# Reading a minibinder's interface with a Fido domain protein, mutation by mutation

The surface this binder covers has two neighbouring parts. One is a helix near the target's N-terminus, where aromatic side chains lie between charged and polar ones. The other is an extended loop toward the C-terminus, with exposed backbone and hydrophobic residues around it. The target is a Fido domain-containing protein from Coprococcus, and the binder is a 65-residue miniprotein.

Target sequence: MSTIAEAEKAVEFNVFYAKRNVVDSIWKEAIVEGVNITYPQAKVIVEHNQTVEGLTVTGTITVYNLKLAWNYLFEHLNSLVDFEFVAKINSILGASLVHNAGCIRNIPVGISGTAWQPEMPDFDTAKATIEKIANMEPGRERALKMFGYLCRSQLFSDGNKRTAQLVANKMLIADGRGILAIPPECKHDFGEKLKRFYETADDSELQKFLN

Starting binder: MKRGPIVDYGEVFFLMSKLISGTITPEERRRLREILGSNPAFQNPSLIREIIAMVRADLRARRRQ

Backbone model:
């Protein structure tokens, strides 16, 4: 009983600070996406729903959609991570930016900086794989496996990396096992490790970096 | 020192609770020092004070049980 009570407290504290520090998460996620934004600018958009000078319309919408996706995440911490949850996150992230946001892609895509091409997604395979990973033991391993899968499978036309970060964070936060945020100074190293993971299907370097 | 992207506020609360209640082991004290030293978020004194306040409130609630 005390170990269960301790685990519940860990979740409670992790959720509390995830909400308190959400601007930091959104800011770092925007930086990873190449949005040229400072922390104070992100704070203005997230906390006050205001535009900021010096940021593109696309950059502003990207940050605002990250806010909405994090709100959805917090509202659904007790929900199962399934294909519908993943697709909803992608839909929110791509609102007003991508006309087929939240829909499994039906055209080939490429990834900048590599000749590797992801396979065309299959709905039944994606649904089954997400379910399998979500049913692993609670903890960092299943969250990071989900992150890798959503990044590499490229289920959507756009926003796959942001979707992977949000869904992995949902799993981490709900399990009381941390909050994932890529430091801005690690953006290049993260991108290179992700590219090698794409090319080789070997997630060991990526897992070591993230964990 | 490891500076991974994941920050585990739950682990920090448990270790701080043990520190404040005097039940922390030497190994746990080293772990807490490593976490606090390796993540820039914990260089914010306001955050540290808030964590301490929440731990103390939790410890007071546990004494009533």

All structures and outcomes here are computed predictions rather than measurements, so real binding may differ.

At the start, binder residues P5 to D8 run along the target loop, making backbone hydrogen bonds to its I179 and A181. The binder's first and third helices rest against the target helix, from its E6 to its R20. Each step mutates the template, meaning the best design so far.

## Step 1: K2H

K2H, in the binder's N-terminal loop, is predicted to be harmless, with no clear benefit. Neither lysine nor histidine makes a lasting contact with the target, which probably explains the indifference. The template keeps K2.

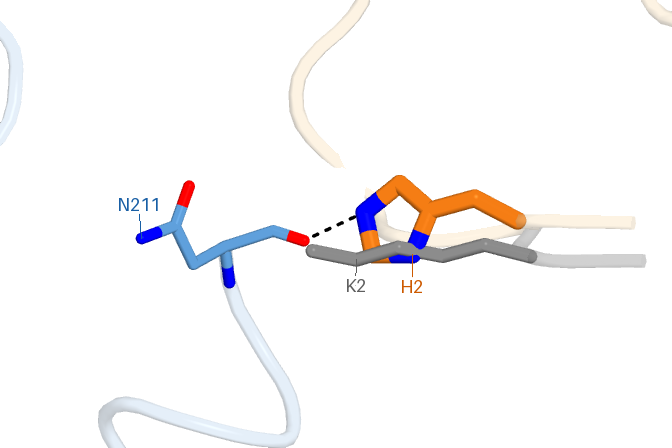
K2H near target N211, with the old side chain in gray, the new one in orange and the target residue in blue. Each close-up shows one of several predicted models, with close polar atoms joined by dashes; the text goes by what most predictions agree on, which may be fewer bonds.

## Step 2: F14L

F14L, in the first helix, is predicted to boost binding. Phenylalanine lies against target E6, whereas leucine touches both E6 and A10. Elsewhere, binder D8 gains a salt bridge to target R140, and binder E50 a hydrogen bond to target Y17. The smaller side chain may let the helices settle together more comfortably. L14 enters the template.

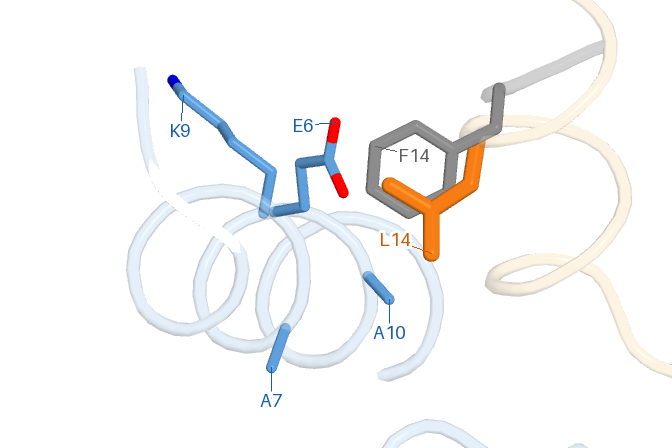
F14L beside target E6, A7, K9 and A10.

## Step 3: D8N

With D8N, just before the first helix, the design is predicted to bind more tightly. Asparagine gives up the salt bridge to target R140 but stays against R177 and G178, and it hydrogen-bonds to target N14 and the backbone of G176 and R177. Binder R3 also gains a salt bridge to target E185, while binder I51 leaves target Y17.

An amide can donate hydrogen bonds to backbone carbonyls, which a charged carboxylate cannot, and this is a likely source of the gain. N8 is carried forward.

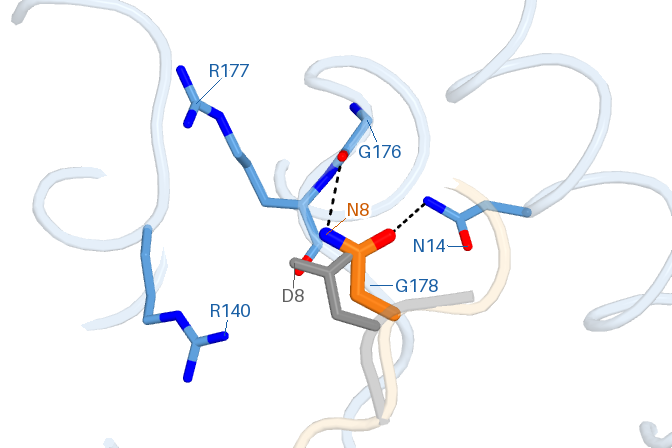
D8N among target N14, R140, G176, R177 and G178.

## Step 4: P5L, L47F and M54F

Together, P5L in the loop and L47F and M54F in the third helix are predicted to diminish binding greatly. Leucine 5 keeps the backbone bond to target A181 and adds one to L210. The new phenylalanines keep their predecessors' partners: target Y17 for position 47, and target F13 and F16 for position 54. However, binder R3 loses its salt bridge, and binder E50 its bond to target Y17. This step alone cannot apportion the loss, and the template is unchanged.

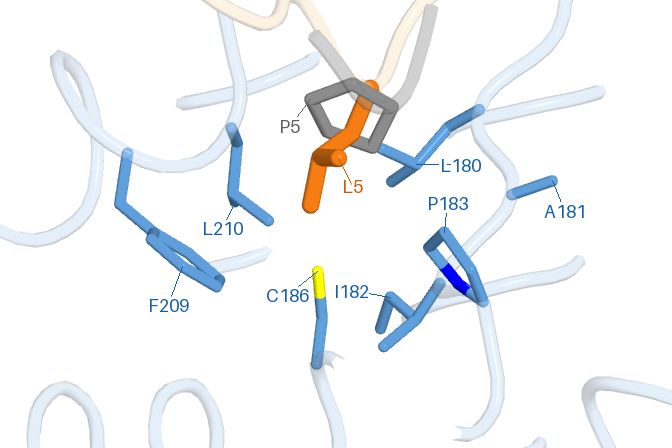
P5L with target L180 to P183, F209 and L210.

## Step 5: P5F, G10Y and F13E

The combination of P5F with the first-helix mutations G10Y and F13E is inferior by the score. Phenylalanine 5 exchanges target L180 and I182 for P183 and C186. Binder G10 offers a backbone hydrogen bond to target N14; tyrosine instead lies against target K9, A10 and F13. Glutamate 13 still touches target F13 but no longer K9.

Despite some new contacts elsewhere, binder Y9 loses a hydrogen bond to target N21. Added bulk or a charge beside an aromatic ring could be responsible. None of the three is kept.

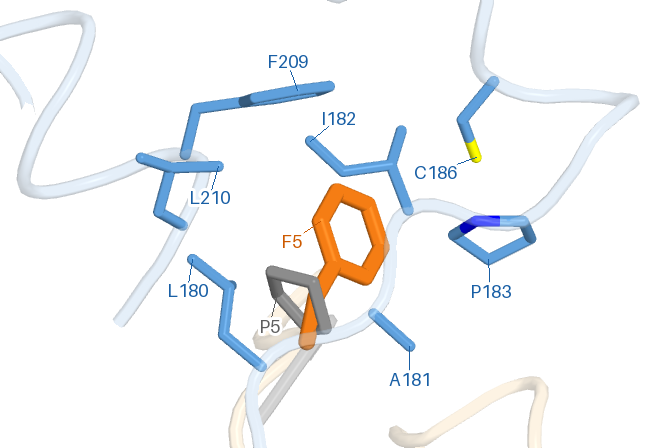
P5F with target L180 to P183, C186, F209 and L210.

## Step 6: I6T, N8L and L14K

A design carrying I6T, N8L and L14K is expected to be a much weaker binder. It cannot be placed reliably on the target, so its contacts are unknown. In the template, I6 nestles among target L144, L172 and L180, N8 hydrogen-bonds to the target loop, and L14 meets target E6 and A10. Each mutation changes the polarity at one of these sites, so any could contribute. The template stands.

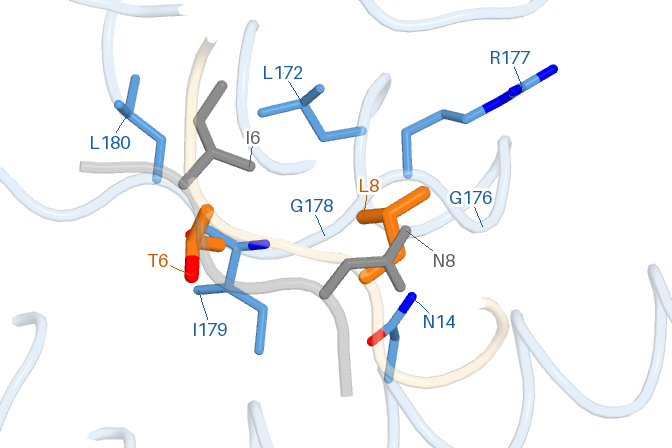
I6T and N8L, laid onto the template's pose, near target N14, L172 and G176 to L180.

## Step 7: K2D, N8T and D58Q

K2D, N8T and D58Q are jointly predicted to be very harmful. Position 2 still has no stable partner. Threonine 8 only grazes target R140, R177 and G178, without asparagine's hydrogen bonds. In the third helix, glutamine 58 stays against target K9 but lacks the charge for a salt bridge, and binder R3 loses its pairing with target E185. The missing polar interactions plausibly explain the result, though their shares are unknown. All three mutations are dropped.

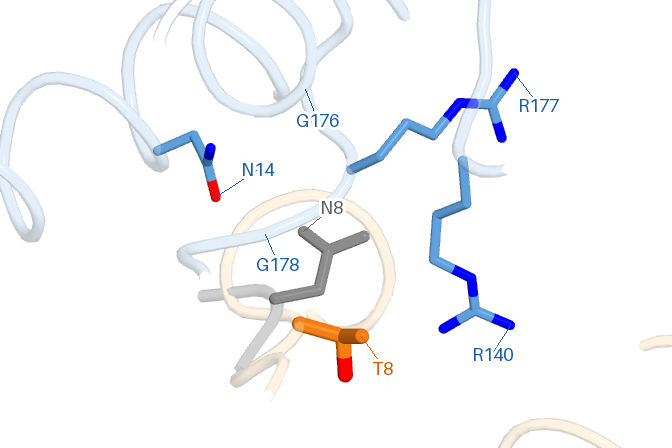
N8T among target N14, R140 and G176 to G178.

## Step 8: M54F

On its own, M54F is predicted to diminish binding sharply. The ring touches target F13 and F16, as methionine does, but binder Y9 and E50 lose their hydrogen bonds to target N21 and Y17, and binder P5 slips off target L180. A rigid ring may displace the binder where a flexible chain adapts. M54 stays, and its replacement could be enough to account for step 4.

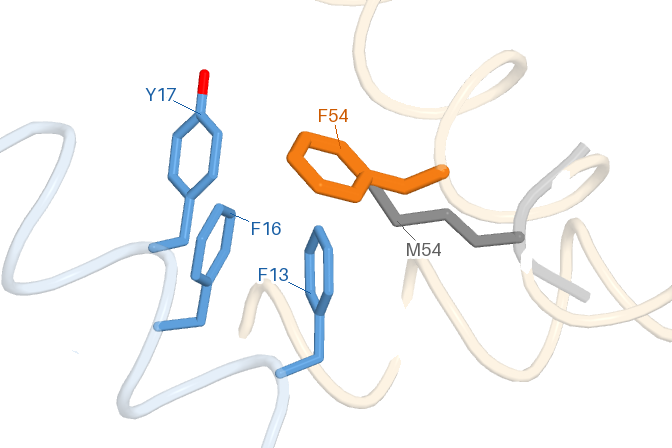
M54F against target F13, F16 and Y17.

## Step 9: E50Y

With E50Y in the third helix, the design is predicted to bind more weakly. Glutamate makes a salt bridge to target R20 and a hydrogen bond to Y17. Tyrosine lies against target F16, Y17 and R20 and hydrogen-bonds to R20, while the binder's R3 salt bridge and Y9 bond to target N21 disappear. The extra packing apparently does not repay the lost polar pairings, so E50 remains.

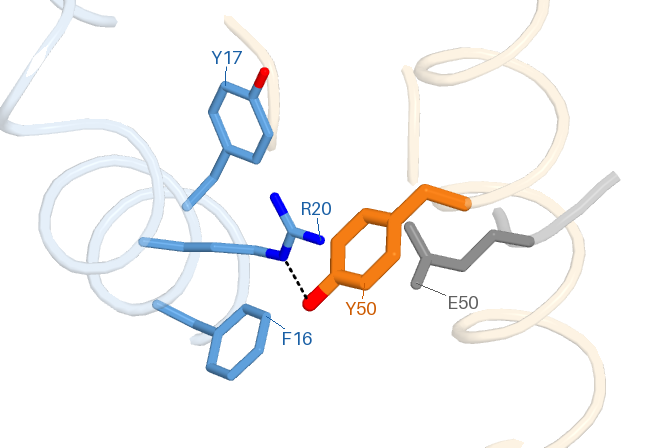
E50Y beside target F16, Y17 and R20.

## Step 10: R62G

R62G, near the end of the third helix, is predicted to be harmful. Arginine only brushes target M1, glycine has no regular partner, and binder M54 gains contact with target Y17. These contacts hardly explain the loss, although glycine might fray the helix. The template retains R62.

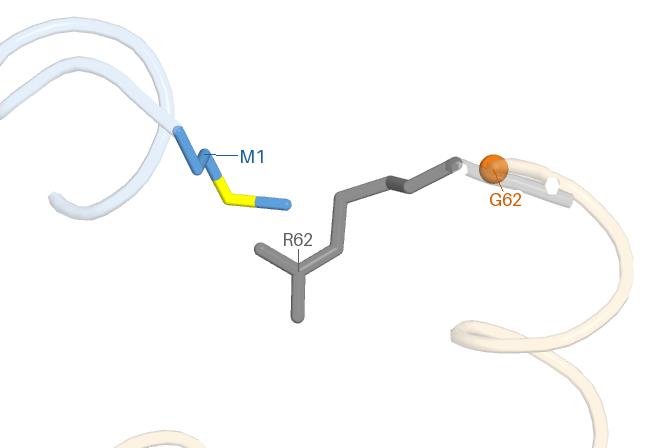
R62G near target M1.

## Step 11: Y9H

Y9H, at the start of the first helix, is far inferior by the score. Tyrosine contacts target F13, Y17 and I179, linking the two parts of the site, and hydrogen-bonds to target N21 and, through its backbone, N14. The histidine variant has no dependable predicted placement. Its shorter, more polar ring probably cannot span the same space, and Y9 is kept.

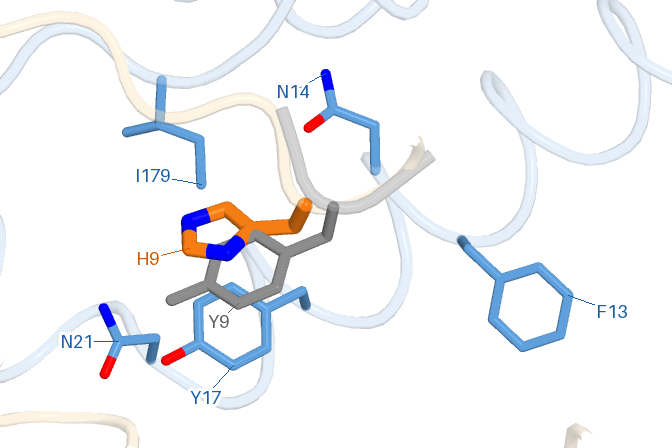
Y9H with target F13, N14, Y17, N21 and I179.

## Step 12: N8S, E50R and I51M

Combining N8S, E50R and I51M is expected to give a far weaker binder. Its position on the target is too uncertain to read contacts from. Serine may be too short to reproduce the bonds of binder N8, arginine puts a like charge where glutamate pairs with target R20, and methionine reshapes the side chain that meets target F13. These effects cannot be separated, and the template is unaltered.

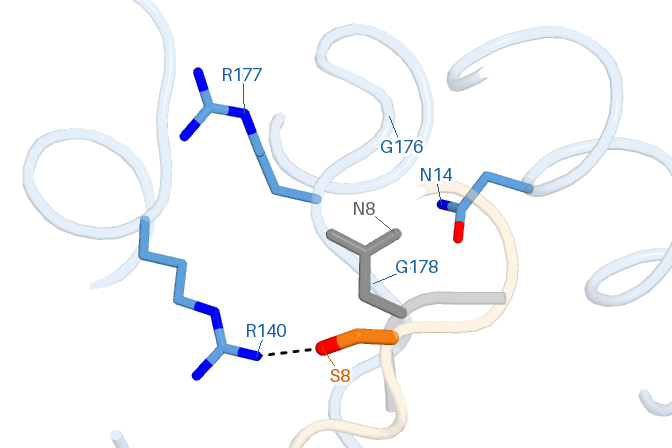
N8S near target N14, R140 and G176 to G178.

## Step 13: I6L

The loop mutation I6L is predicted to be very harmful. Leucine keeps target R140, L172 and G178 and adds I179, but loses L144 and L180. Nearby, binder N8 stops packing against target R177 and G178. Since the two side chains are isomers, this hydrophobic patch seems to be sensitive to shape. I6 stays.

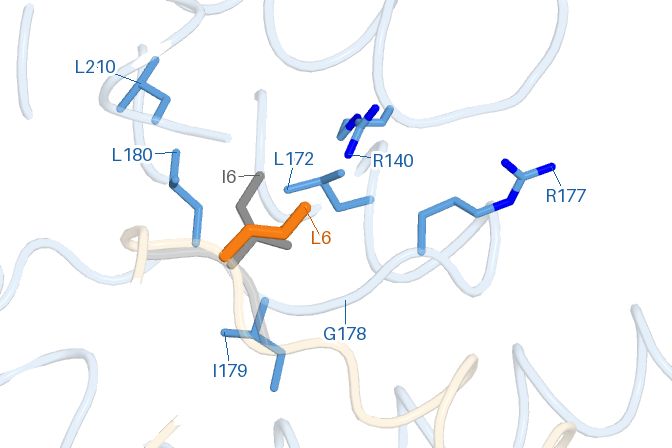
I6L among target R140, L172, R177 to L180 and L210.

## Step 14: M54I

The M54I variant is predicted to bind much more weakly. Isoleucine keeps target F16 but loses target F13, and binder Y9 and E50 again lose their bonds to target N21 and Y17. Taken with M54F, this suggests that the site suits a long, unbranched, adaptable side chain. Methionine is retained.

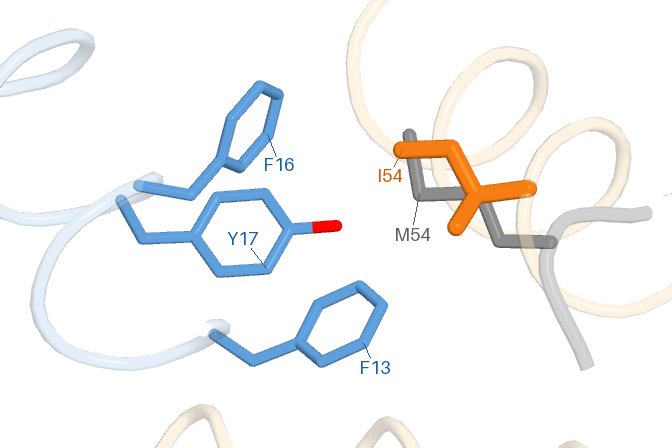
M54I against target F13, F16 and Y17.

## Step 15: P5L, V55A and R63A

P5L, with V55A and R63A in the third helix, is predicted to boost binding. Leucine 5 preserves the backbone bond to target A181 and the packing with F209 and L210, while trading L180 and I182 for P183. Binder K18 gains a salt bridge to target E6.

Positions 55 and 63 have no persistent target contact before or after, but alanine could act indirectly by favoring the helix. The credit therefore belongs to the set, and all three enter the template.

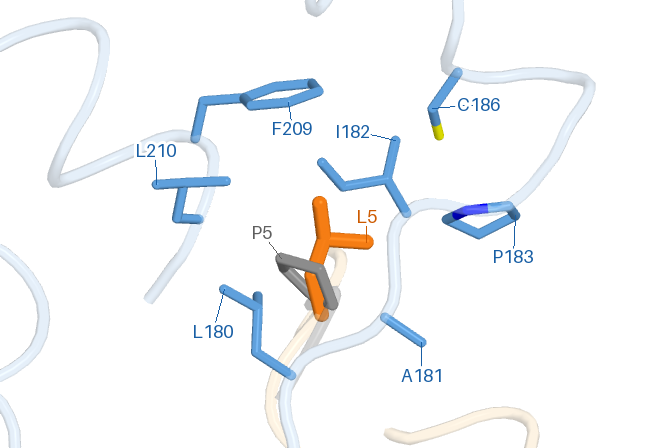
P5L beside target L180 to P183, F209 and L210.

## The resulting design

The best design carries P5L, D8N, F14L, V55A and R63A. It is far superior to the start by the score, and its interface is predicted with confidence.

Final binder: MKRGLIVNYGEVFLLMSKLISGTITPEERRRLREILGSNPAFQNPSLIREIIAMARADLRARARQ

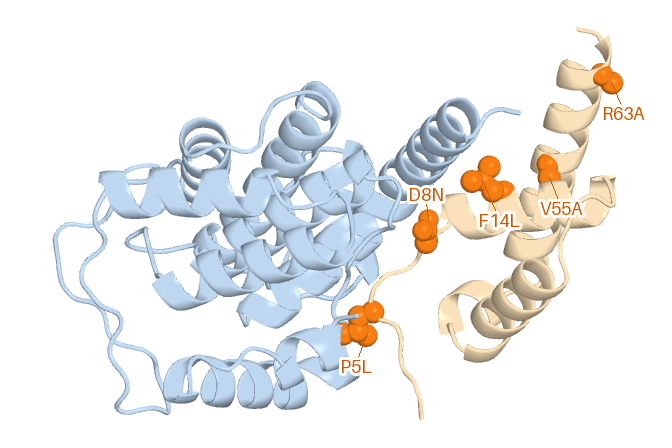
The whole final complex, with the target in pale blue, the binder in pale orange and the side chains that differ from the start as orange spheres.

## What this target wants from a binder

Along the target loop, the predictions favor backbone pairing through binder positions 5 and 7, isoleucine at 6 for the hydrophobic patch, and asparagine at 8 to bond with the target's backbone. Position 5 accommodates proline or leucine.

Against the target helix, they favor tyrosine at binder position 9, leucine over phenylalanine at 14, flexible methionine at 54, and glutamate at 50 facing target R20. Binder D58 pairs with target K9, though its contribution is never tested alone.

The changes to avoid, by these predictions, are leucine at 6, histidine at 9, tyrosine at 50, phenylalanine or isoleucine at 54, and glycine at 62. Even conservative swaps can be costly here, and the favored side chains are those that fit while leaving the surrounding hydrogen bonds intact.